Researcher: The binder covers a patch of an RNA-binding S4 domain-containing protein from Bacillota. It spans a helix, an arginine-rich loop, and neighbouring strands with a tryptophan-bearing loop between them.

The target sequence is: MRLDKFLQVSRLIRRRTVAQEFCQSGKIRQNGRVSKPGARVNPGDVLEIDFGWKVTRVRVLTVEHLGTEKMYEELTSS

The starting antibody Fv, numbered sequentially along each chain, is: VH: EVQLVESGGGLVQPGGSLRLSCAASEFTISDYAMSWVRQAPGKGLEWVSVIWIRGNTNYADSVKGRFTISRDNSKNTLYLQMNSLRAEDTGVYYCARHKEPWLEYWGQGTLVTVSS VL: DIQMTQSPSSLSASVGDRVTITCQASQDNFIEFNWYQQKPGKAPKLLIFDETKLQTGVPSRFSASGSGTDFTFTISSLQPEDIATYYCHQFIISTMTFGQGTRLEIK

Structure prediction before any mutation:
């Protein structure tokens, strides 16, 4: 699944156009590297999203959204 | 309680410079995004600048290249360095703390008057 | 460029009236949409965040609704203490924009 689509479908970023802009402006790291909107997302990936006012870190659990199950788990910083 | 106290406003001539300060209390300034918002007399609110939690900054087009937002974490203070001031920069300058993207806490403002 | 059109620019109403203010974003690409109240001589105060949610301590006569780019702010029964200027506000990546404001006065 594309990173920008994953962000929208997982509800990490409500609007897909915003998700695409976050990717294009380098605000998302995937497994420690700055990622692009078309990057492939796999279970086990760690995403870091820099909203500016906060940084959110998640681990991808699934790329298949079949109901109310969360597609990621939030990671707490130590 | 959370407080934001602006200072450094005053009368300045066009082309002059001024540095505004915003002293923060009851929270650590580097844990939050911080903004400056201004209001010309009788006019609406205009966002001026933001410093994000990671220290990167953004500016409104009307001030880009002339104003610099910064913070001194050891003094828990936000700054706005204003250079090449113009009459249209006249107004009350508020500092504000972001919670999420919204501006939750606001100072009382400091008046900047740019006039010959 | 992203713009917001807030209407009306000023409004005069009687105590007890229903008051409606509208705001339209030029594009559906914002992260957050909010409403602020500014009473004369005071700093702005957040009333509504995340499009429709009331901030703690805000009276229930205030509400907001909307979808896409069109948003409406309502005071169901105007009170004397509601004299203020009201601003819509949107947050986009790296920037934010206020509407031009609506000055509300009591007849």
């Amino acid at each position: 699944m594309r990173l920008d689509k994953f962000l929208q479908v997982s509800r990490l970023i409500r609007r897909r156009t915003v998700a695409q802009e976050f990717c294009q402006s380098g605000k998302i790291r995937q497994n420690g590297r700055v990622s692009k909107p078309g990057a492939r997302v796999n279970p086990g990936d760690v995403l870091e999203i820099d909203f500016g006012w906060k940084v959110t870190r998640v681990r991808v659990l699934t790329v298949e959204h079949l109901g109310t199950e969360k597609m990621y788990e939030e990671l707490t910083s130590s | 309680e959370v407080q934001l106290v602006e200072s450094g406003g005053g009368l300045v001539q066009p082309g002059g410079s001024l540095r505004l300060s915003c002293a923060a209390s009851e929270f650590t300034i580097s844990d939050y995004a911080m903004s400056w918002v201004r209001q010309a007399p009788g006019k609406g609110l205009e966002w001026v600048s933001v410093i994000w939690i990671r220290g990167n900054t953004n500016y409104a087009d009307s001030v880009k290249g002339r104003f610099t937002i910064s913070r001194d974490n050891s003094k828990n203070t936000l700054y706005l360095q204003m250079n090449s001031l113009r009459a249209e920069d006249t107004g009350v300058y508020y500092c504000a703390r972001h919670k999420e993207p919204w501006l939750e806490y606001w100072g009382q403002g400091t008046l900047v008057t740019v006039s010959s | 460029d992203i713009q917001m059109t807030q209407s009306p620019s000023s409004l005069s109403a009687s105590v007890g009236d229903r008051v409606t203010i509208t705001c339209q974003a030029s594009q559906d690409n914002f992260i957050e949409f909010n409403w602020y109240q500014q009473k004369p001589g005071k700093a702005p105060k957040l009333l509504i965040f995340d499009e429709t949610k009331l901030q703690t301590g805000v009276p229930s006569r205030f509400s907001a609704s909307g979808s896409g780019t069109d948003f409406t702010f309502t005071i169901s029964s105007l009170q004397p203490e509601d004299i203020a200027t009201y601003y819509c506000h949107q947050f986009i990546i790296s920037t934010m924009t206020f509407g031009q404001g609506t000055r509300l006065e009591i007849k």

Modeller: All structures and binding effects here are computed, and none has been tested experimentally. Both antibody chains gather around target Trp53. Acidic light-chain residues pair with target Arg14 and Arg15, while heavy-chain Arg54 pairs with target Glu48 and Asp50.

Researcher: The first design is heavy-chain p.Pro101Gly + light-chain p.Asp28Lys + p.Phe91Leu + p.Ser94His. Pro101 and Phe91 rest against target Trp53, Asp28 forms a salt bridge with target Arg15, and Ser94 has no stable contact. What happens?

Modeller: The modelled interface improves, and this becomes the running best. His94 hydrogen-bonds to target Ser25, Leu91 stays against Trp53, and Gly101 only grazes it. Lys28 gives up the salt bridge, and heavy-chain Glu100 loses its polar bonds to target Trp53 and Lys54. Smaller side chains may let the tryptophan settle better, but no swap can be credited alone.

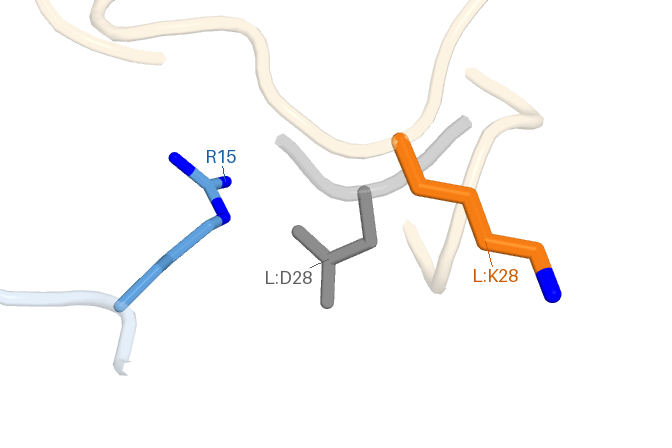
Light-chain p.Asp28Lys beside target Arg15, with the old side chain gray, the new one orange and target residues blue. Here and below, any dashes link polar atoms that lie close in one sampled model; only those that persist from model to model count as bonds in the text.

Researcher: Heavy-chain Glu100, in CDR-H3, now lies against target Trp53. What about p.Glu100Asp?

Modeller: Computed binding is about the same, so Glu100 stays. The shorter acid keeps the contact and adds a hydrogen bond to Trp53, without evident benefit.

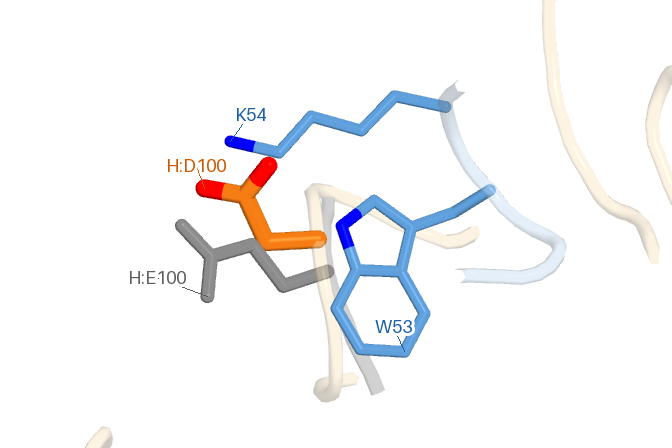
Heavy-chain p.Glu100Asp with target Trp53 and Lys54.

Researcher: Take heavy-chain p.Arg54Tyr + p.Asn56Tyr + light-chain p.Phe30Ala + p.Ile93Leu. Arg54 has its salt bridges and touches target Val55, and Asn56 skims target Lys27. Phe30 leans on target Arg15, and Ile93 on target Glu21, Phe22 and Lys27.

Modeller: This is expected to be a far weaker binder than the running best. Tyr54 keeps Val55 but loses the salt bridges, although Tyr56 hydrogen-bonds to target Asp50. Ala30 holds Arg15 only through a backbone hydrogen bond, and Leu93 trades Lys27 for Ser25. Lost charge pairing is a plausible cause, though the swaps cannot be separated.

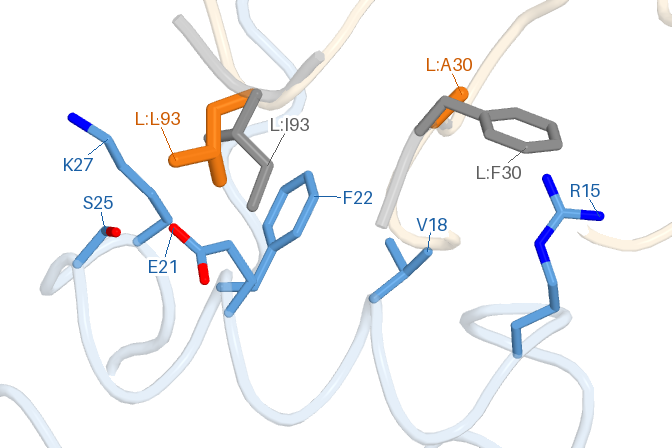
Light-chain p.Ile93Leu + p.Phe30Ala with target Arg15, Val18, Glu21, Phe22, Ser25 and Lys27.

Researcher: Light-chain Asn29, in CDR-L1, brushes Thr17, Val18 and Glu21 on the target helix. How does p.Asn29Lys fare?

Modeller: The predicted effect is neutral, and Asn29 remains. Lys29 forms a salt bridge with Glu21, while light-chain His94 shifts from target Ser25 to Lys27 and the Asp50 backbone. A charge pair exposed to water may barely repay the cost of desolvating it.

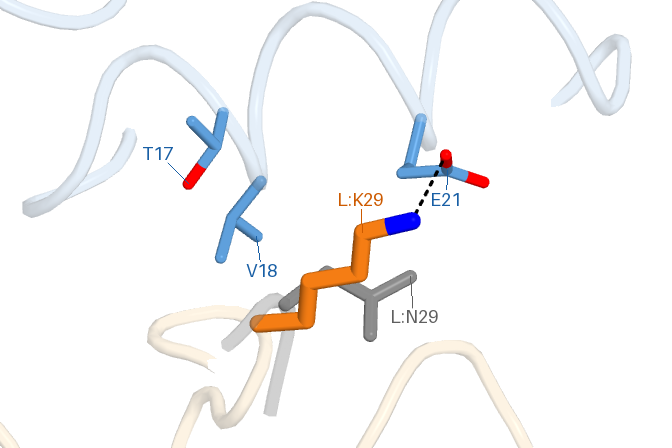
Light-chain p.Asn29Lys with target Thr17, Val18 and Glu21.

Researcher: Consider heavy-chain p.Trp52His + p.Arg54Lys + light-chain p.Asp50Tyr + p.His94Leu. Trp52 covers target Gly52 and Trp53, and Arg54 pairs with the target's acids. Light-chain Asp50 pairs with target Arg14, and His94 bonds to target Ser25.

Modeller: The modelled interface deteriorates sharply, and the design is dropped. No reliable binding arrangement emerges, so new contacts are unknown. Shrinking an aromatic surface while disturbing charge pairs on both chains may remove too much at once.

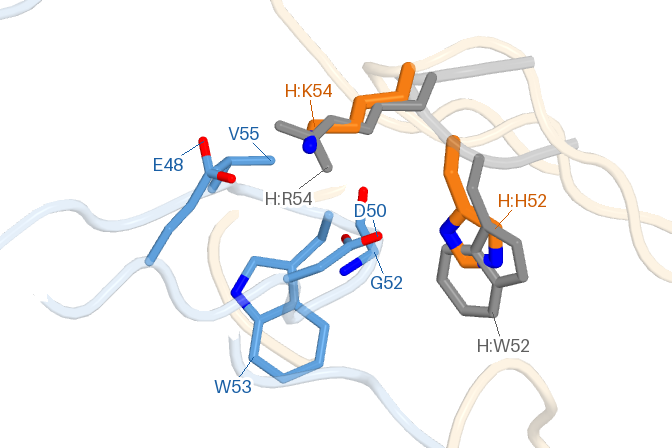
Heavy-chain p.Arg54Lys + p.Trp52His with target Glu48, Asp50, Gly52, Trp53 and Val55.

Researcher: Light-chain Lys28 only just reaches target Arg15 and Thr17. What does p.Lys28Thr do?

Modeller: Computed binding holds steady, and Lys28 is kept. Thr28 merely grazes Arg15, suggesting that the positive charge at this edge contributes little.

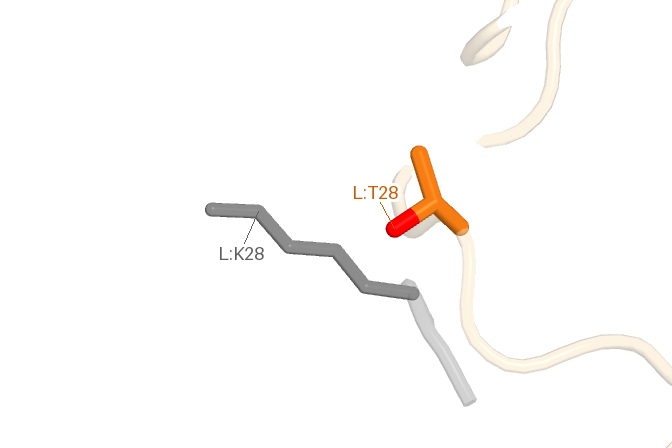
Light-chain p.Lys28Thr, with no target residue close enough to draw.

Researcher: And light-chain p.Ile31Gln? The isoleucine sits against target Phe22.

Modeller: Predicted binding is essentially unchanged, so Ile31 stays. Gln31 touches both Phe22 and Val18 of the target, and light-chain His94 again leaves Ser25 for nearby residues. Glutamine's methylene groups may supply enough nonpolar contact to replace isoleucine.

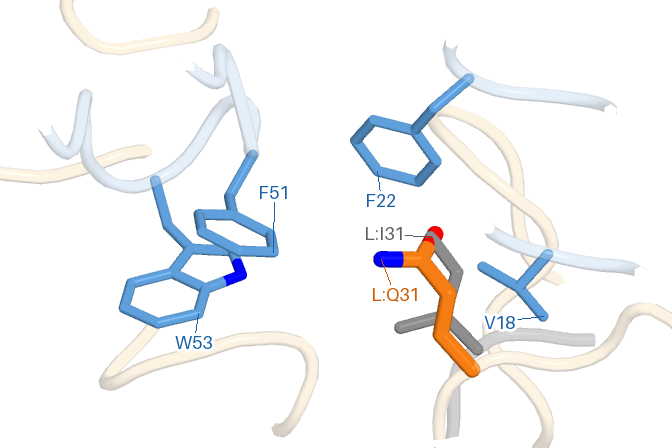
Light-chain p.Ile31Gln with target Val18, Phe22, Phe51 and Trp53.

Researcher: Heavy-chain Ala33, in CDR-H1, touches target Trp53. What comes of p.Ala33Glu?

Modeller: It is predicted to impair binding severely and is not kept. The complex is too uncertain to assign contacts. A longer, charged side chain probably fits poorly where a methyl group meets the tryptophan ring.

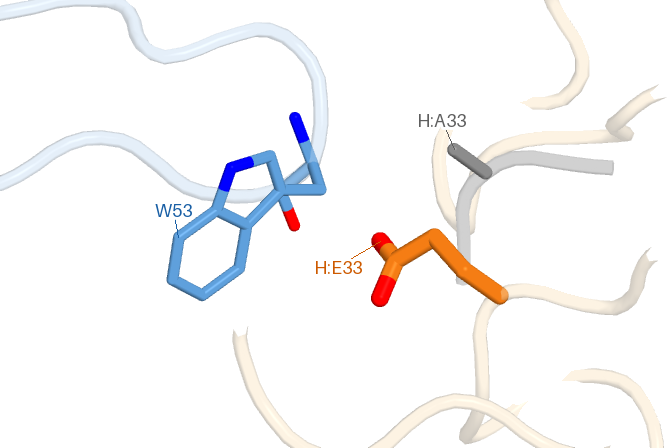
Heavy-chain p.Ala33Glu with target Trp53.

Researcher: Here is heavy-chain p.Arg54Ser + p.Gly101Gln + light-chain p.Asp50Ser + p.Ile93Met. Arg54 and light-chain Asp50 make their salt bridges, Gly101 skims target Trp53, and Ile93 lies on target Glu21, Phe22 and Lys27.

Modeller: Computed binding goes down steeply, leaving the running best in place. The model finds no dependable placement for the antibody. Neither serine can form a salt bridge, and glutamine may crowd Trp53, but their shares of the loss are unknown.

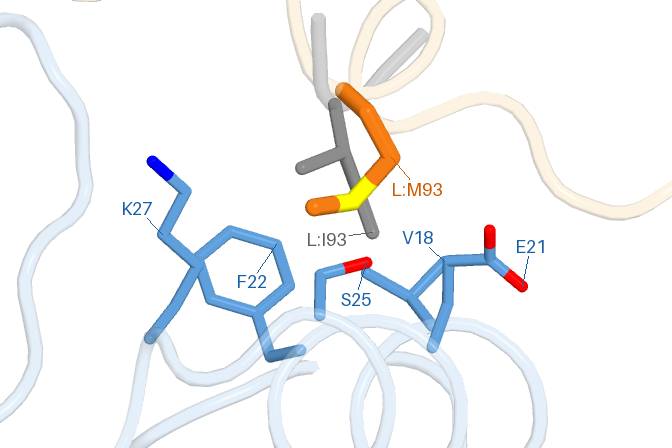
Light-chain p.Ile93Met with target Val18, Glu21, Phe22, Ser25 and Lys27.

Researcher: Back at light-chain Asn29, with its faint contact along the target helix, what about p.Asn29His?

Modeller: The modelled interface is neither better nor worse, and Asn29 stays. His29 settles against target Thr17, while light-chain His94 loses its bond to target Ser25. Position 29 seems to accept varied polar side chains.

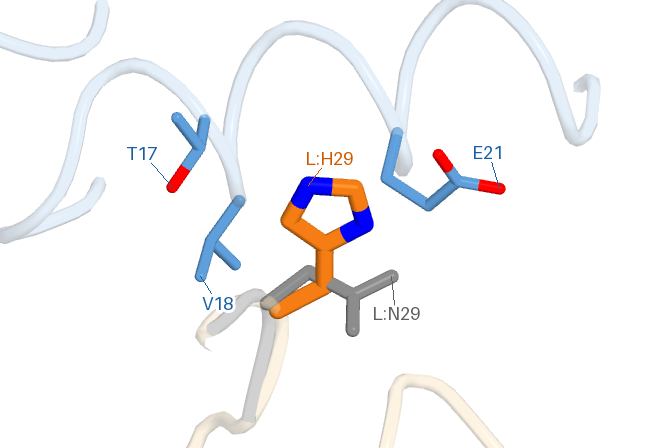
Light-chain p.Asn29His with target Thr17, Val18 and Glu21.

Researcher: Light-chain Glu32, in CDR-L1, makes only glancing contact with target Trp53. What is predicted for p.Glu32Phe?

Modeller: It is expected to be a stronger binder and becomes the running best. Phe32 lies against Trp53. The gain could come from aromatic contact, from removing a charge beside the ring, or from both.

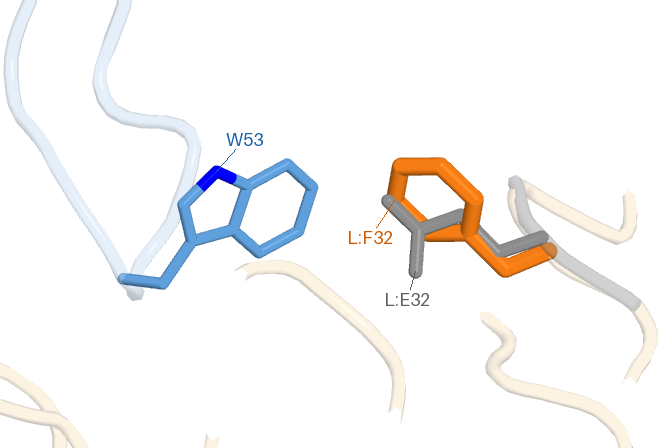
Light-chain p.Glu32Phe with target Trp53.

Researcher: In that design, light-chain Lys28 still hovers near target Arg15 and Thr17. Does p.Lys28Ser matter?

Modeller: There is no appreciable predicted effect, so Lys28 remains. Serine makes the same marginal contacts, which fits a peripheral position that also tolerates threonine.

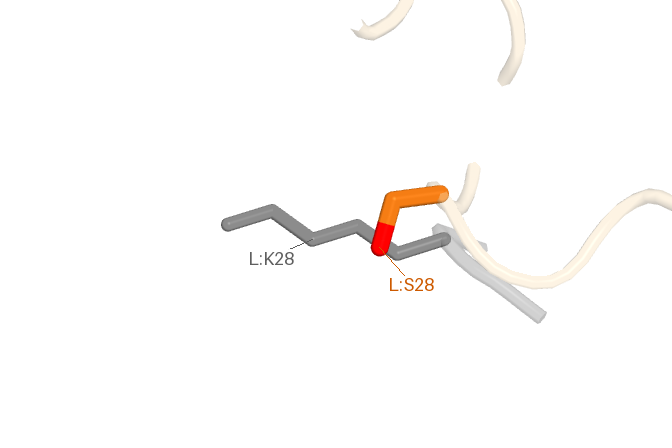
Light-chain p.Lys28Ser, with no target residue near enough to show.

Researcher: What about light-chain p.Phe32Ser, replacing the ring that rests on target Trp53?

Modeller: Computed binding stays roughly level, and Phe32 is retained. Ser32 has no lasting target contact. Light-chain Ile31 moves against Trp53, while heavy-chain Trp52 loses its hold on it. Since serine does about as well, the earlier gain may owe more to removing glutamate than to adding a ring.

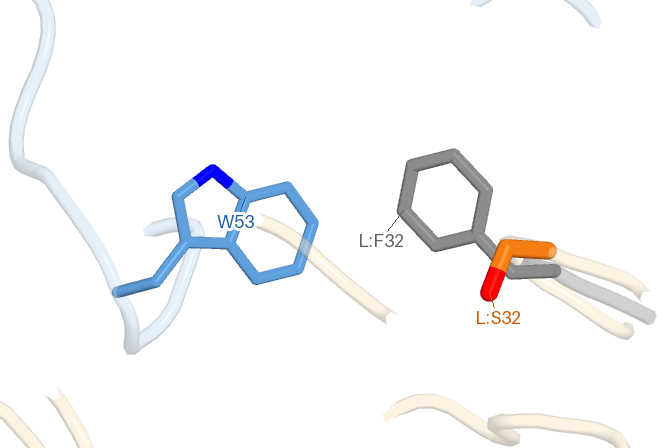
Light-chain p.Phe32Ser with target Trp53.

Researcher: Light-chain Leu91, in CDR-L3, also lies against target Trp53. How does p.Leu91Pro do?

Modeller: The predicted effect is strongly negative, so Leu91 stays. Pro91 has no stable contact with the target, although light-chain Ile31 reaches Trp53. Proline probably takes away part of the nonpolar wall around the tryptophan and may also distort the loop.

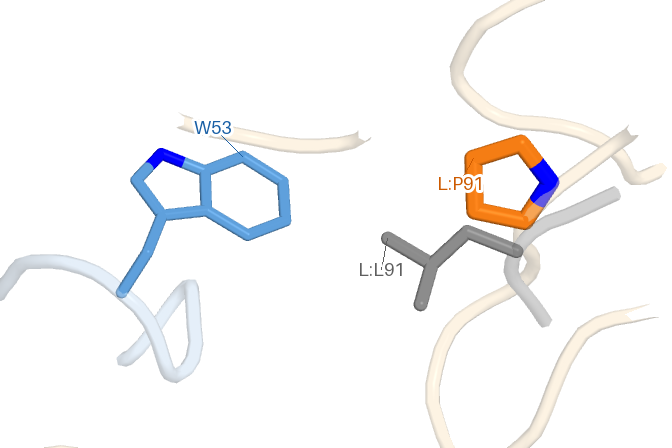
Light-chain p.Leu91Pro with target Trp53.

Researcher: Heavy-chain Ile53, in CDR-H2, makes a backbone-to-backbone hydrogen bond with target Gly52 and touches target Trp53 and Lys54. What about p.Ile53Lys?

Modeller: This is predicted to impair binding and is set aside. Lys53 only skims Gly52 and Trp53, the backbone bond is gone, and heavy-chain Ala33 loses Trp53. New light-chain contacts do not compensate. Repulsion from target Lys54 may push the loop out of position.

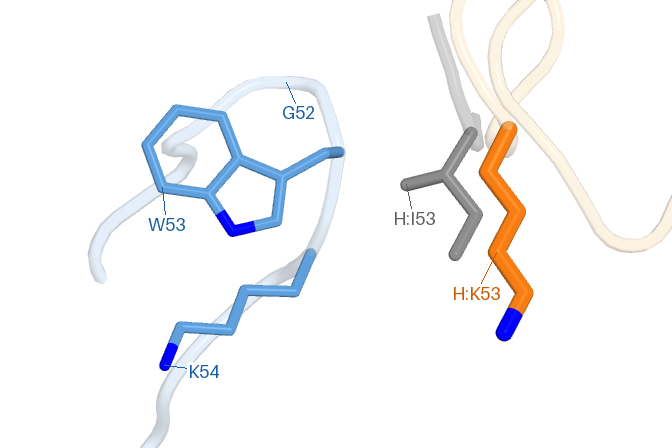
Heavy-chain p.Ile53Lys with target Gly52, Trp53 and Lys54.

Researcher: Heavy-chain Gly101 hardly meets target Trp53. What happens with p.Gly101Ala?

Modeller: Computed binding goes down, so glycine stays. Ala101 does press against Trp53, but more contact need not mean a better fit. The methyl group may crowd the ring, or CDR-H3 may favor a backbone shape that glycine adopts more easily.

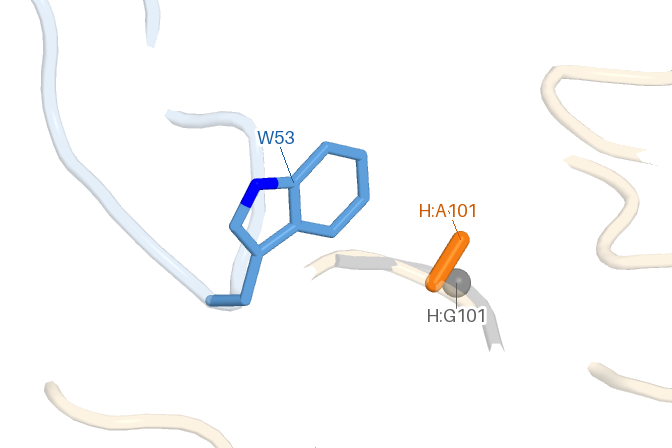
Heavy-chain p.Gly101Ala with target Trp53.

Researcher: Light-chain Ile92, in CDR-L3, has no persistent target contact. What does p.Ile92Ser do?

Modeller: The modelled interface improves, making this the running best. Ser92 also stays clear of the target, while light-chain Ile31 gains contact with Trp53. That gain appears in neutral and poorer designs too, so the contacts do not explain the result.

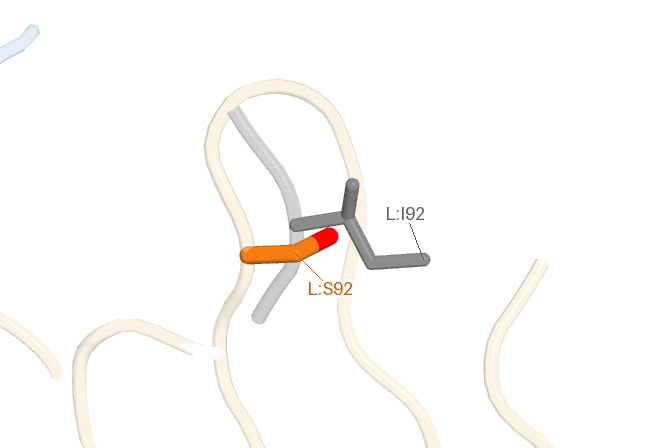
Light-chain p.Ile92Ser, with no target residue close enough to draw.

Researcher: Light-chain Thr95, in the same loop, likewise makes no regular target contact. And p.Thr95Ser?

Modeller: Predicted binding is much the same, and Thr95 is kept. Ser95 also stays off the target, so the lost methyl group seems unimportant.

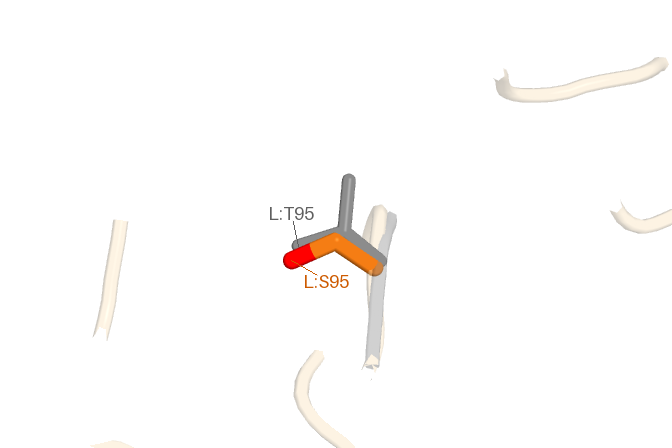
Light-chain p.Thr95Ser, with no target residue near enough to show.

Researcher: Which design is best overall?

Modeller: The one carrying heavy-chain p.Pro101Gly + light-chain p.Asp28Lys + p.Glu32Phe + p.Phe91Leu + p.Ile92Ser + p.Ser94His. It is expected to be a far stronger binder than the starting antibody, and its interface is modelled with confidence.

Its sequence is: VH: EVQLVESGGGLVQPGGSLRLSCAASEFTISDYAMSWVRQAPGKGLEWVSVIWIRGNTNYADSVKGRFTISRDNSKNTLYLQMNSLRAEDTGVYYCARHKEGWLEYWGQGTLVTVSS VL: DIQMTQSPSSLSASVGDRVTITCQASQKNFIFFNWYQQKPGKAPKLLIFDETKLQTGVPSRFSASGSGTDFTFTISSLQPEDIATYYCHQLSIHTMTFGQGTRLEIK

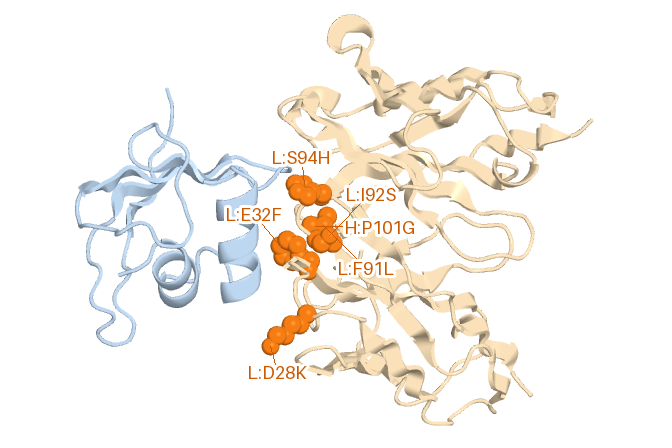
The whole final complex, with the target pale blue, the binder pale orange and side chains that differ from the start as orange spheres.

Researcher: So what does this target want from a binder?

Modeller: The predictions favor a largely nonpolar pocket for target Trp53, lined by heavy-chain Ala33, Trp52 and Ile53 and light-chain Ile31, Phe32 and Leu91. They prefer glycine at heavy-chain 101, an uncharged residue at light-chain 32 and, for unclear reasons, serine over isoleucine at light-chain 92.

Around that pocket, the favored designs keep heavy-chain Arg54 against target Glu48 and Asp50, and light-chain Asp50 and Glu51 against the target's arginine loop. Light-chain Phe30 covers target Arg15, and light-chain Ile93 rests on the helix. Support for these is less direct, because they change only in combined swaps or not at all. Light-chain positions 28, 29 and 95 tolerate the polar replacements tried.

The predictions argue against charge at heavy-chain 33 or 53, proline at light-chain 91, and combinations that strip away the flanking salt bridges. An extra hydrogen bond or salt bridge does not by itself raise computed binding.